# Fitting a nanobody to a DUF6894 domain

An exposed protein loop poses a double chemical problem. Its backbone amides and carbonyls need partners to replace any water they lose, while its nonpolar side chains need close cover. Here the loops lie beside a helix in a DUF6894 domain-containing protein from Methylobacterium, and the binder is a nanobody of 117 residues. All structures and outcomes below are model predictions, and none comes from an experiment.

Target sequence: MPTRLYRFHCTDGHDLVADLRGKRLPTVALVRMHAERVALKLMRGGGKLDWSAWQVDVYDATGRPVTSKPFTDLLR

Starting nanobody: EVQLVESGGGLVQPGGSLRLSCAASGGYFPFGSMGWFRQAPGKEREFVAAITPLLGVTAYADSVKGRFTISADNSKNTAYLQMNSLKPEDTAVYYCAKLNANRGFDWGQGTLVTVSS

In silico complex, binder last:
């Protein structure tokens, strides 16, 4: 299957954690799964920060938005 | 507002080394993406290196790969640029930058690096 490059940036509207390399993935389902993994990795690394305003914004290689996921969706 | 203060610039001979530091203060999230840019006289500011510490990811301009290393100390809110095997072409004002959510940068004041005999 052909893969496409996506970038997984995290932001709270003020700060940006940029995905400097991106990740090549073949399906949108895998893009959504990877977005969750990125958010979880950031929350583990960031410790006691208040994550309630944070989200993952996913962009394709042309810079077009693909999907967004608030971190709160992962904090069941 | 994030304030960025660079240090470590100076005069060095070709083949020498310098370590630049960028201390960040006033920021809400000190572990966000940070980088280094440089501007030589009469040229546009160019990208040198960037790091996203919590994701363990770095990026480098081709002209500095293998010679420069970017790192961060999250406990000190400080990014570092280790510059080895310096060349006269590396002479520039080096700026620390922090990427903000508006896709812009917060900039430091710059530190001058001169590589000359």

Numbering runs sequentially along each chain and follows no antibody scheme. Mutations are always in the binder, whose three binding loops are CDR1, CDR2 and CDR3. Each candidate is built from and compared with the reference, the highest-ranking design up to that point.

## CDR2 and its neighbors

What does p.Leu55Ser do in CDR2? The candidate underperforms in silico. Leu55 rests against target Val17 and Lys41 and makes a hydrogen bond to Lys41 through its backbone. With serine, the model cannot place the binder reliably. Such a small, polar side chain probably leaves too much nonpolar surface uncovered.

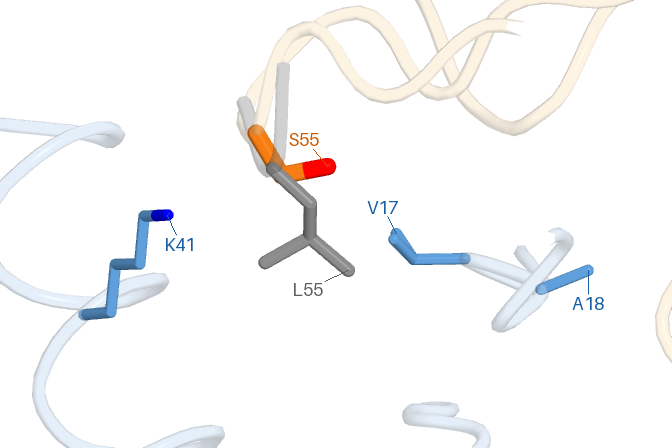
The site of p.Leu55Ser, with the old side chain in gray, the new one in orange, and target Val17, Ala18 and Lys41 in blue. In every panel, a dashed line is a polar contact in that particular model; a bond that most other predictions lack is treated as absent in the text.

How do p.Thr52Met and p.Leu54Tyr in CDR2 fare together with p.Ala101Ser in CDR3? They come out behind in the prediction. In the reference, Thr52 hydrogen-bonds to the backbone of target Ala18 and touches Leu20, Leu54 lies on the target helix at Leu42, Gly45 and Gly46, and Ala101 meets target Gly13 and His14. All three replacements are larger, so crowding is plausible, but no dependable pose emerges and none can be singled out.

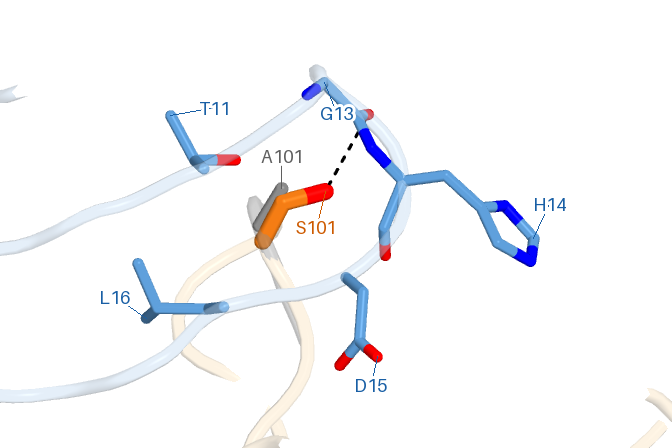
The p.Ala101Ser site, with target Gly13, His14 and Asp15.

What follows from p.Ser33Thr in CDR1? This candidate ranks higher and becomes the reference. Threonine keeps serine's hydrogen bond to the backbone of target Ala18 and adds packing against Ala18 and Leu20. A backbone-to-backbone bond with target Leu16 drops out, as does the packing of binder Leu55 against Lys41. The likely gain is a methyl group that covers nonpolar surface while the hydroxyl stays available.

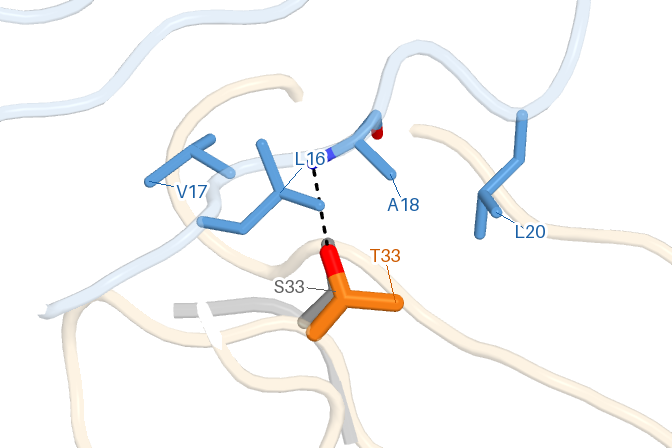
A close-up of p.Ser33Thr beside target Leu16, Ala18 and Leu20.

How does p.Leu55Tyr change the picture? By the model, the candidate is less likely to bind. Tyrosine gives up leucine's contacts with target Val17 and Lys41, reaches Ala18, Asp19 and Val38, and hydrogen-bonds to the backbone of Phe8. Binder Thr33 regains its bond to Leu16, while binder Ala50 loses target Leu20. In this setting, the new contacts apparently fail to repay those lost.

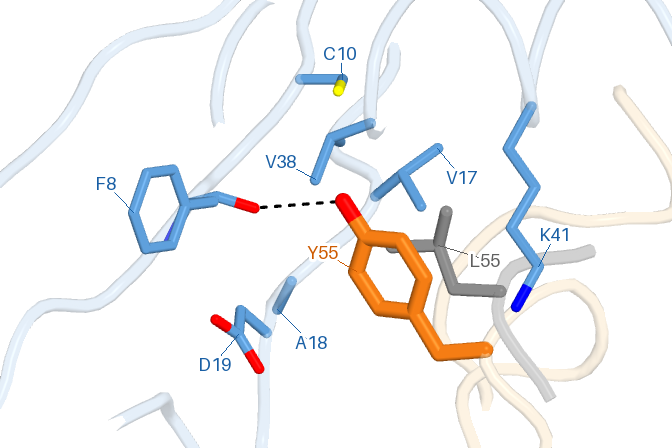
The p.Leu55Tyr site, with target Phe8, Val17, Asp19, Val38 and Lys41.

And p.Leu55Ile, which swaps leucine for its isomer? It ranks lower. Leucine's contacts with target Val17 and Lys41 give way to an uncertain binding arrangement. Isoleucine is similarly hydrophobic but branches nearer the backbone, which suggests that shape matters here as well.

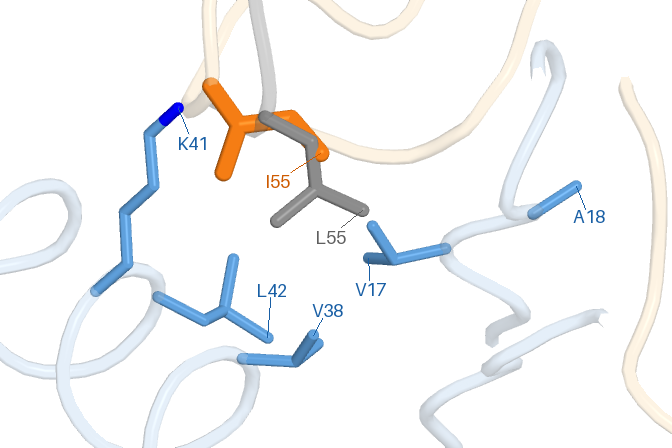
A view of p.Leu55Ile near target Val17, Lys41 and Leu42.

## Around the target's Asp15 and Val17

What comes of p.Gly32Thr in CDR1? The prediction is essentially unchanged, and the reference stays. Glycine only grazes target Leu16, whereas threonine lies against Asp15, Leu16 and Val17. Binder Thr52 also picks up target Val17 and Ala18. There is evidently room for a side chain, though filling it brings no clear benefit.

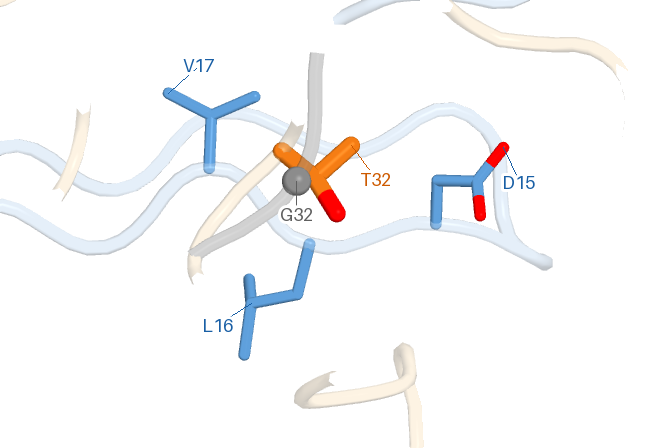
The p.Gly32Thr site, with target Asp15, Leu16 and Val17.

What is the effect of p.Arg103Leu in CDR3? The mutation is predicted to destabilize the complex. Arginine has only glancing contact with target His9, Leu16 and Tyr59. Leucine keeps just the brush with Leu16, while binder Thr52 gains packing against Ala18. These small shifts do not explain the decline.

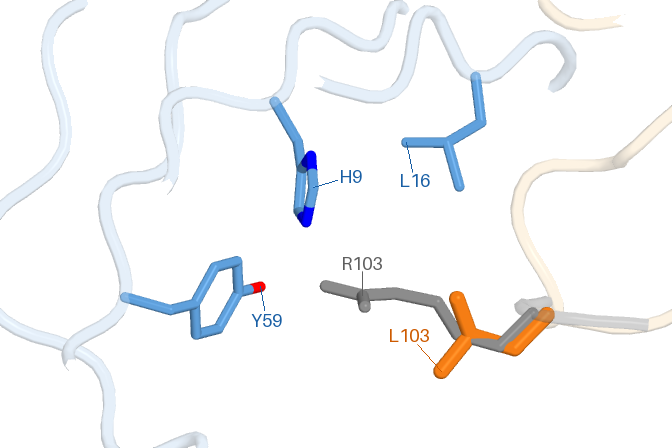
A close-up of p.Arg103Leu with target His9, Leu16 and Tyr59.

Where does p.Phe31Gln in CDR1 leave the design? It comes out behind in the prediction. Phenylalanine spans target Gly46, Leu49 and Trp51, and glutamine retains only Leu49. Binder Thr33 recovers its backbone bond with Leu16, but a flexible, polar amide seems a poor substitute for a ring on this hydrophobic patch.

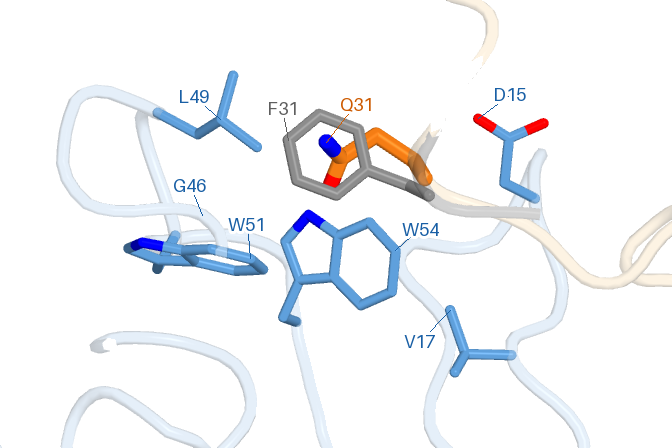
The p.Phe31Gln site, with target Gly46, Leu49 and Trp51.

What happens with p.Thr52Leu in CDR2? The candidate ranks far lower. Threonine hydrogen-bonds to the backbone of target Ala18 and leans on Leu20, while the leucine version has no trustworthy pose. Leucine is bulkier and lacks a hydroxyl, so it may both crowd the site and strand a polar backbone group. The methionine tried earlier shares both features.

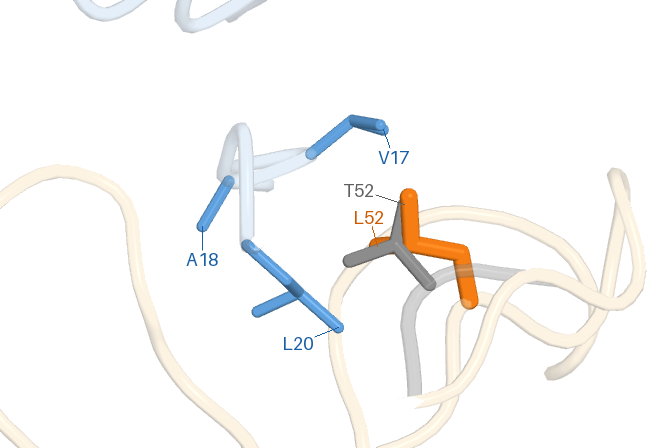
A view of p.Thr52Leu beside target Val17, Ala18 and Leu20.

How does the binder respond to p.Tyr28Ser in CDR1? It underperforms in silico. Both side chains merely skim target Asp15, and the differences lie elsewhere. Binder Phe31 gains target Asp15 and Trp54, and Thr33 regains Leu16. However, Thr52 loses its bond to Ala18, and Leu55 loses both Val17 and Lys41. Tyr28 may therefore help indirectly, by shaping how the loops sit.

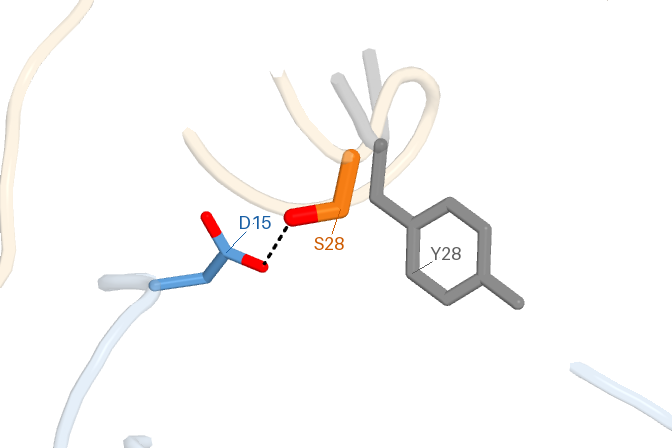
The p.Tyr28Ser site, with target Asp15.

## Along the target's Ala18 and Leu20

What does p.Thr33Tyr bring to CDR1? By the model, it makes the candidate much less likely to bind. Threonine nestles against target Ala18 and Leu20 while bonding to the Ala18 backbone. With tyrosine, no convincing complex forms. Its ring is probably too large, and would carry the hydroxyl well past that partner.

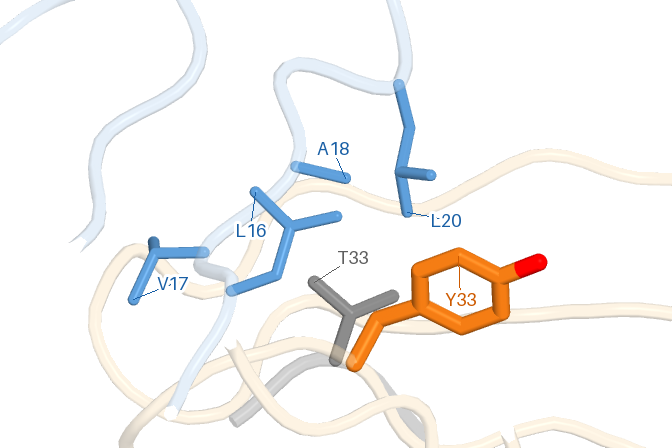
The p.Thr33Tyr variant laid onto the earlier design's pose, with target Leu16, Ala18 and Leu20.

What about p.Val57Trp in CDR2? It ranks about level with the reference and is not carried forward. Tryptophan keeps valine's contacts with target Leu20 and Arg21 and extends to Ala18 and Asp19. Binder Thr33 regains Leu16, and Leu55 again rests against Lys41. The position accepts bulk, but broader coverage alone seems to earn little.

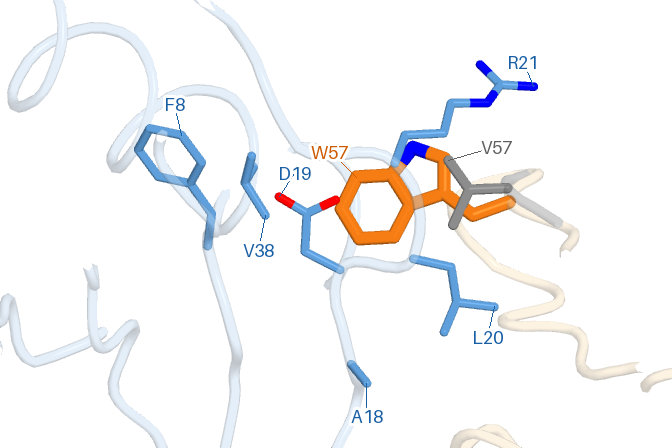
A close-up of p.Val57Trp with target Ala18, Asp19, Leu20 and Arg21.

How does p.Thr33Val compare? It falls far behind in the prediction. Valine has nearly threonine's shape, with a methyl in place of the hydroxyl, yet the model finds no secure placement for the binder. This points to the hydrogen bond with the target's Ala18 backbone as the key feature. Serine and threonine can both supply it from a compact side chain.

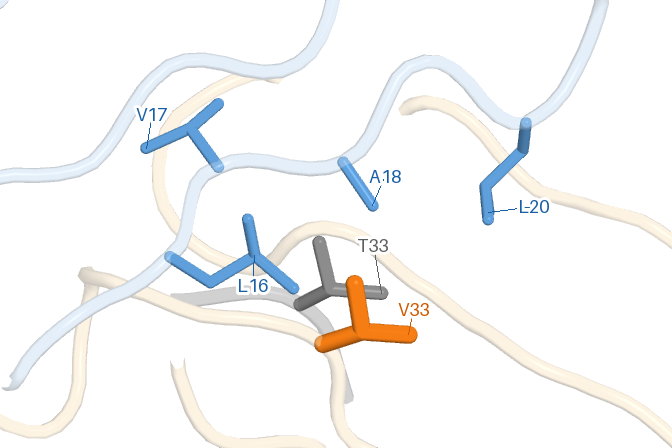
The p.Thr33Val site, with target Leu16, Ala18 and Leu20.

What results from combining p.Thr52Leu and p.Leu55Trp in CDR2 with p.Ala101Asn in CDR3? The candidate underperforms heavily in silico. The mutations enlarge residues that meet target Ala18 and Leu20, Val17 and Lys41, and Gly13 and His14, respectively, and the resulting pose is unreliable. Since p.Thr52Leu causes a large drop alone, little can be learned about the other two.

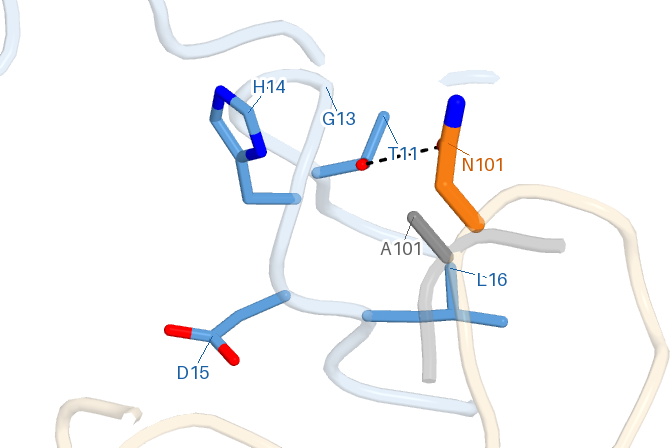
The p.Ala101Asn site, with target Gly13, His14 and Asp15.

## From the target's His14 to its helix

What does p.Asn100Leu do in CDR3? It is predicted to stabilize the complex, and the reference now includes it. Asparagine and leucine both make only light contact with target His14 and Leu16. Elsewhere, binder Thr33 regains its backbone bond with Leu16, and Thr52 settles against Val17 and Ala18. The local contacts do not explain the gain, which may reflect a better seating of the loops.

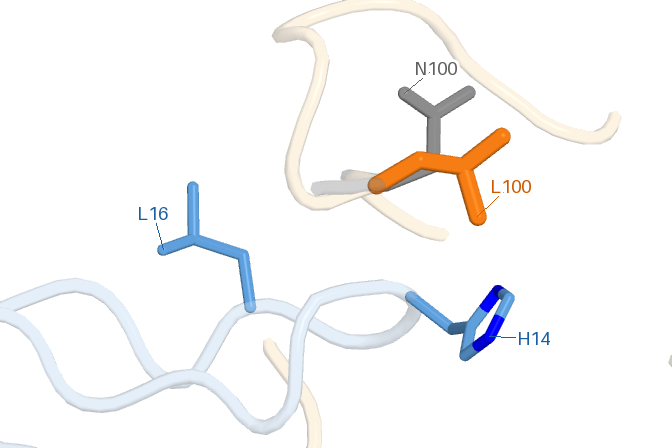
A view of p.Asn100Leu near target His14 and Leu16.

How does p.Val57Gln play out in CDR2? The candidate outperforms the reference in silico and replaces it. Glutamine preserves the packing against target Leu20 and Arg21, extends it to Asp19, and adds hydrogen bonds to Asp19 and the Leu20 backbone. Binder Leu55 gains target Leu42, although Thr33 loses Leu20 and Thr52 loses its packing against Val17 and Ala18. Since tryptophan's extra surface made no clear difference, the amide's hydrogen bonds are the likelier source of the gain.

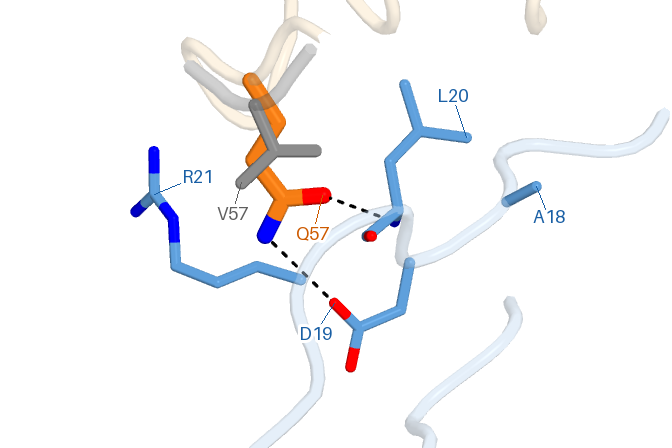
The p.Val57Gln site, with target Asp19, Leu20 and Arg21.

What changes with p.Gly32Ser in CDR1? The prediction hardly moves, so the reference keeps glycine. Faint contacts with target Leu16 and Val17 become equally faint ones with Asp15 and Leu16, and binder Arg103 now rests against Leu16. As with threonine, a small side chain appears to be tolerated without being needed.

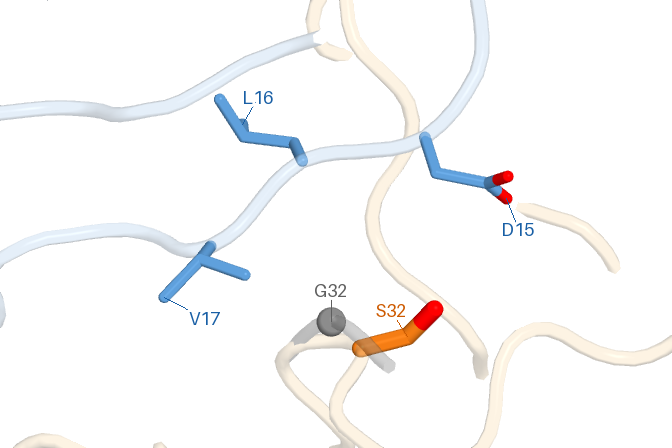
A close-up of p.Gly32Ser with target Asp15, Leu16 and Val17.

How do p.Leu54Ala and p.Leu55Tyr in CDR2 fare alongside p.Leu99Ile in CDR3? The candidate comes out ahead in the prediction, and all three enter the reference. Ala54 gives up leucine's packing against target Leu42 and Gly45, and Ile99 has only a light touch on target Leu16. Tyr55 leaves Leu42 but keeps Val17, reaches Ala18, Asp19 and Val38, and hydrogen-bonds to the Phe8 backbone. Binder Phe31 gains Gly45 and Thr52 regains Val17 and Ala18, while Ala101 loses Gly13.

On its own, in an earlier reference, p.Leu55Tyr ranks lower and does not hold Val17. A smaller neighbor at position 54 may let the ring settle better. However, positions 57, 99 and 100 also differ, so no single mutation can take the credit.

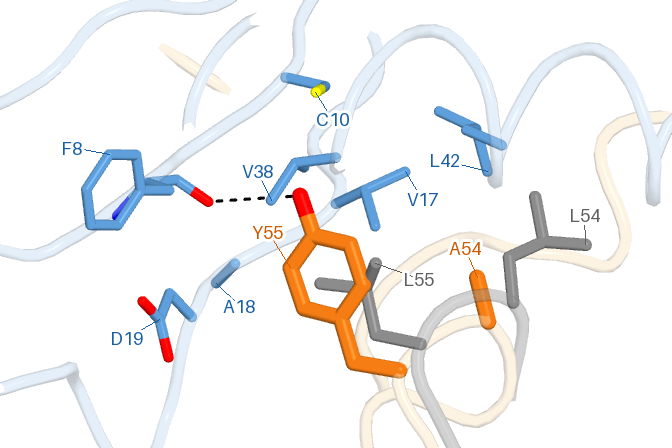
The p.Leu55Tyr and p.Leu54Ala sites, with target Phe8, Val17, Val38 and Leu42.

What is the effect of p.Tyr55Thr in CDR2? By the model, this candidate is less likely to bind, and tyrosine stays. Threonine keeps no consistent contact with the target, forfeiting the bond to Phe8 and the packing from Val17 to Val38. Binder Phe29 also loses target Asp15, Val17 and Leu49, though Phe31 gains Trp51 and Thr33 adds a bond to the Leu16 backbone. Threonine is probably too short to span this site.

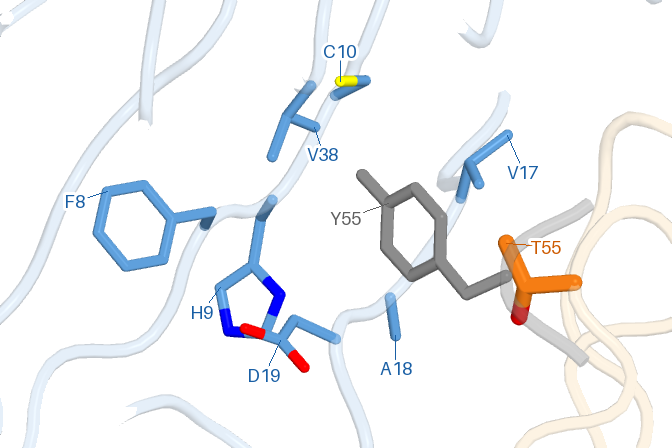
A view of p.Tyr55Thr with target Phe8, Val17, Asp19 and Val38.

## The assembled interface

The best design overall carries p.Ser33Thr, p.Leu54Ala, p.Leu55Tyr, p.Val57Gln, p.Leu99Ile and p.Asn100Leu. It ranks far higher than the starting nanobody, and the model is confident in its interface.

Final nanobody: EVQLVESGGGLVQPGGSLRLSCAASGGYFPFGTMGWFRQAPGKEREFVAAITPAYGQTAYADSVKGRFTISADNSKNTAYLQMNSLKPEDTAVYYCAKILANRGFDWGQGTLVTVSS

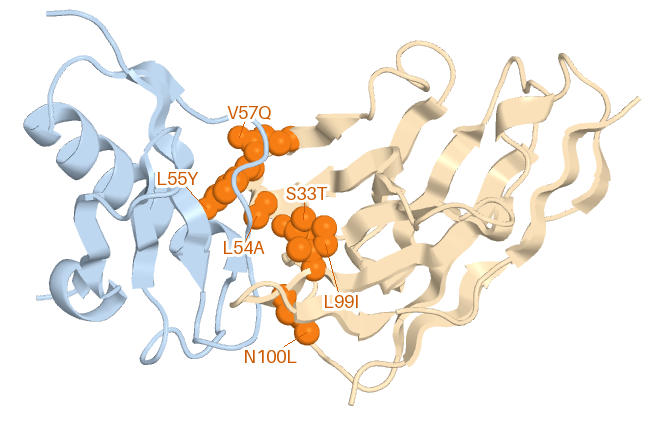
The whole final complex, with the target in pale blue, the binder in pale orange, and side chains that differ from the start as orange spheres.

## What this target wants from a binder

The predictions favor a binder that follows the target loop from His14 to Arg21 and satisfies its backbone. At the center, binder positions 33 and 52 favor threonine, whose compact side chain combines nonpolar contact with a hydrogen bond to target Ala18. At position 57 they favor glutamine, whose amide can reach target Asp19 and the nearby backbone.

Aromatic rings cover the adjoining hydrophobic surface. Binder Phe29, never varied here, and Phe31 lie on the patch around target Leu49. Tyr55 reaches target Val38 and the Phe8 backbone, but is favored only in the later design that also has Ala54 and Ile99. In CDR3, the model prefers leucine to asparagine at position 100. Binder Lys98 keeps a salt bridge to target Asp15, and Ala101 a backbone bond to His14, though neither is tested alone.

The predictions argue against bulk or a missing hydroxyl at binder positions 33 and 52, short or β-branched side chains at 55, and glutamine in place of Phe31. They also favor keeping Tyr28 and Arg103 despite their sparse contacts. Extra surface alone, at position 32 or 57, brings no predicted gain.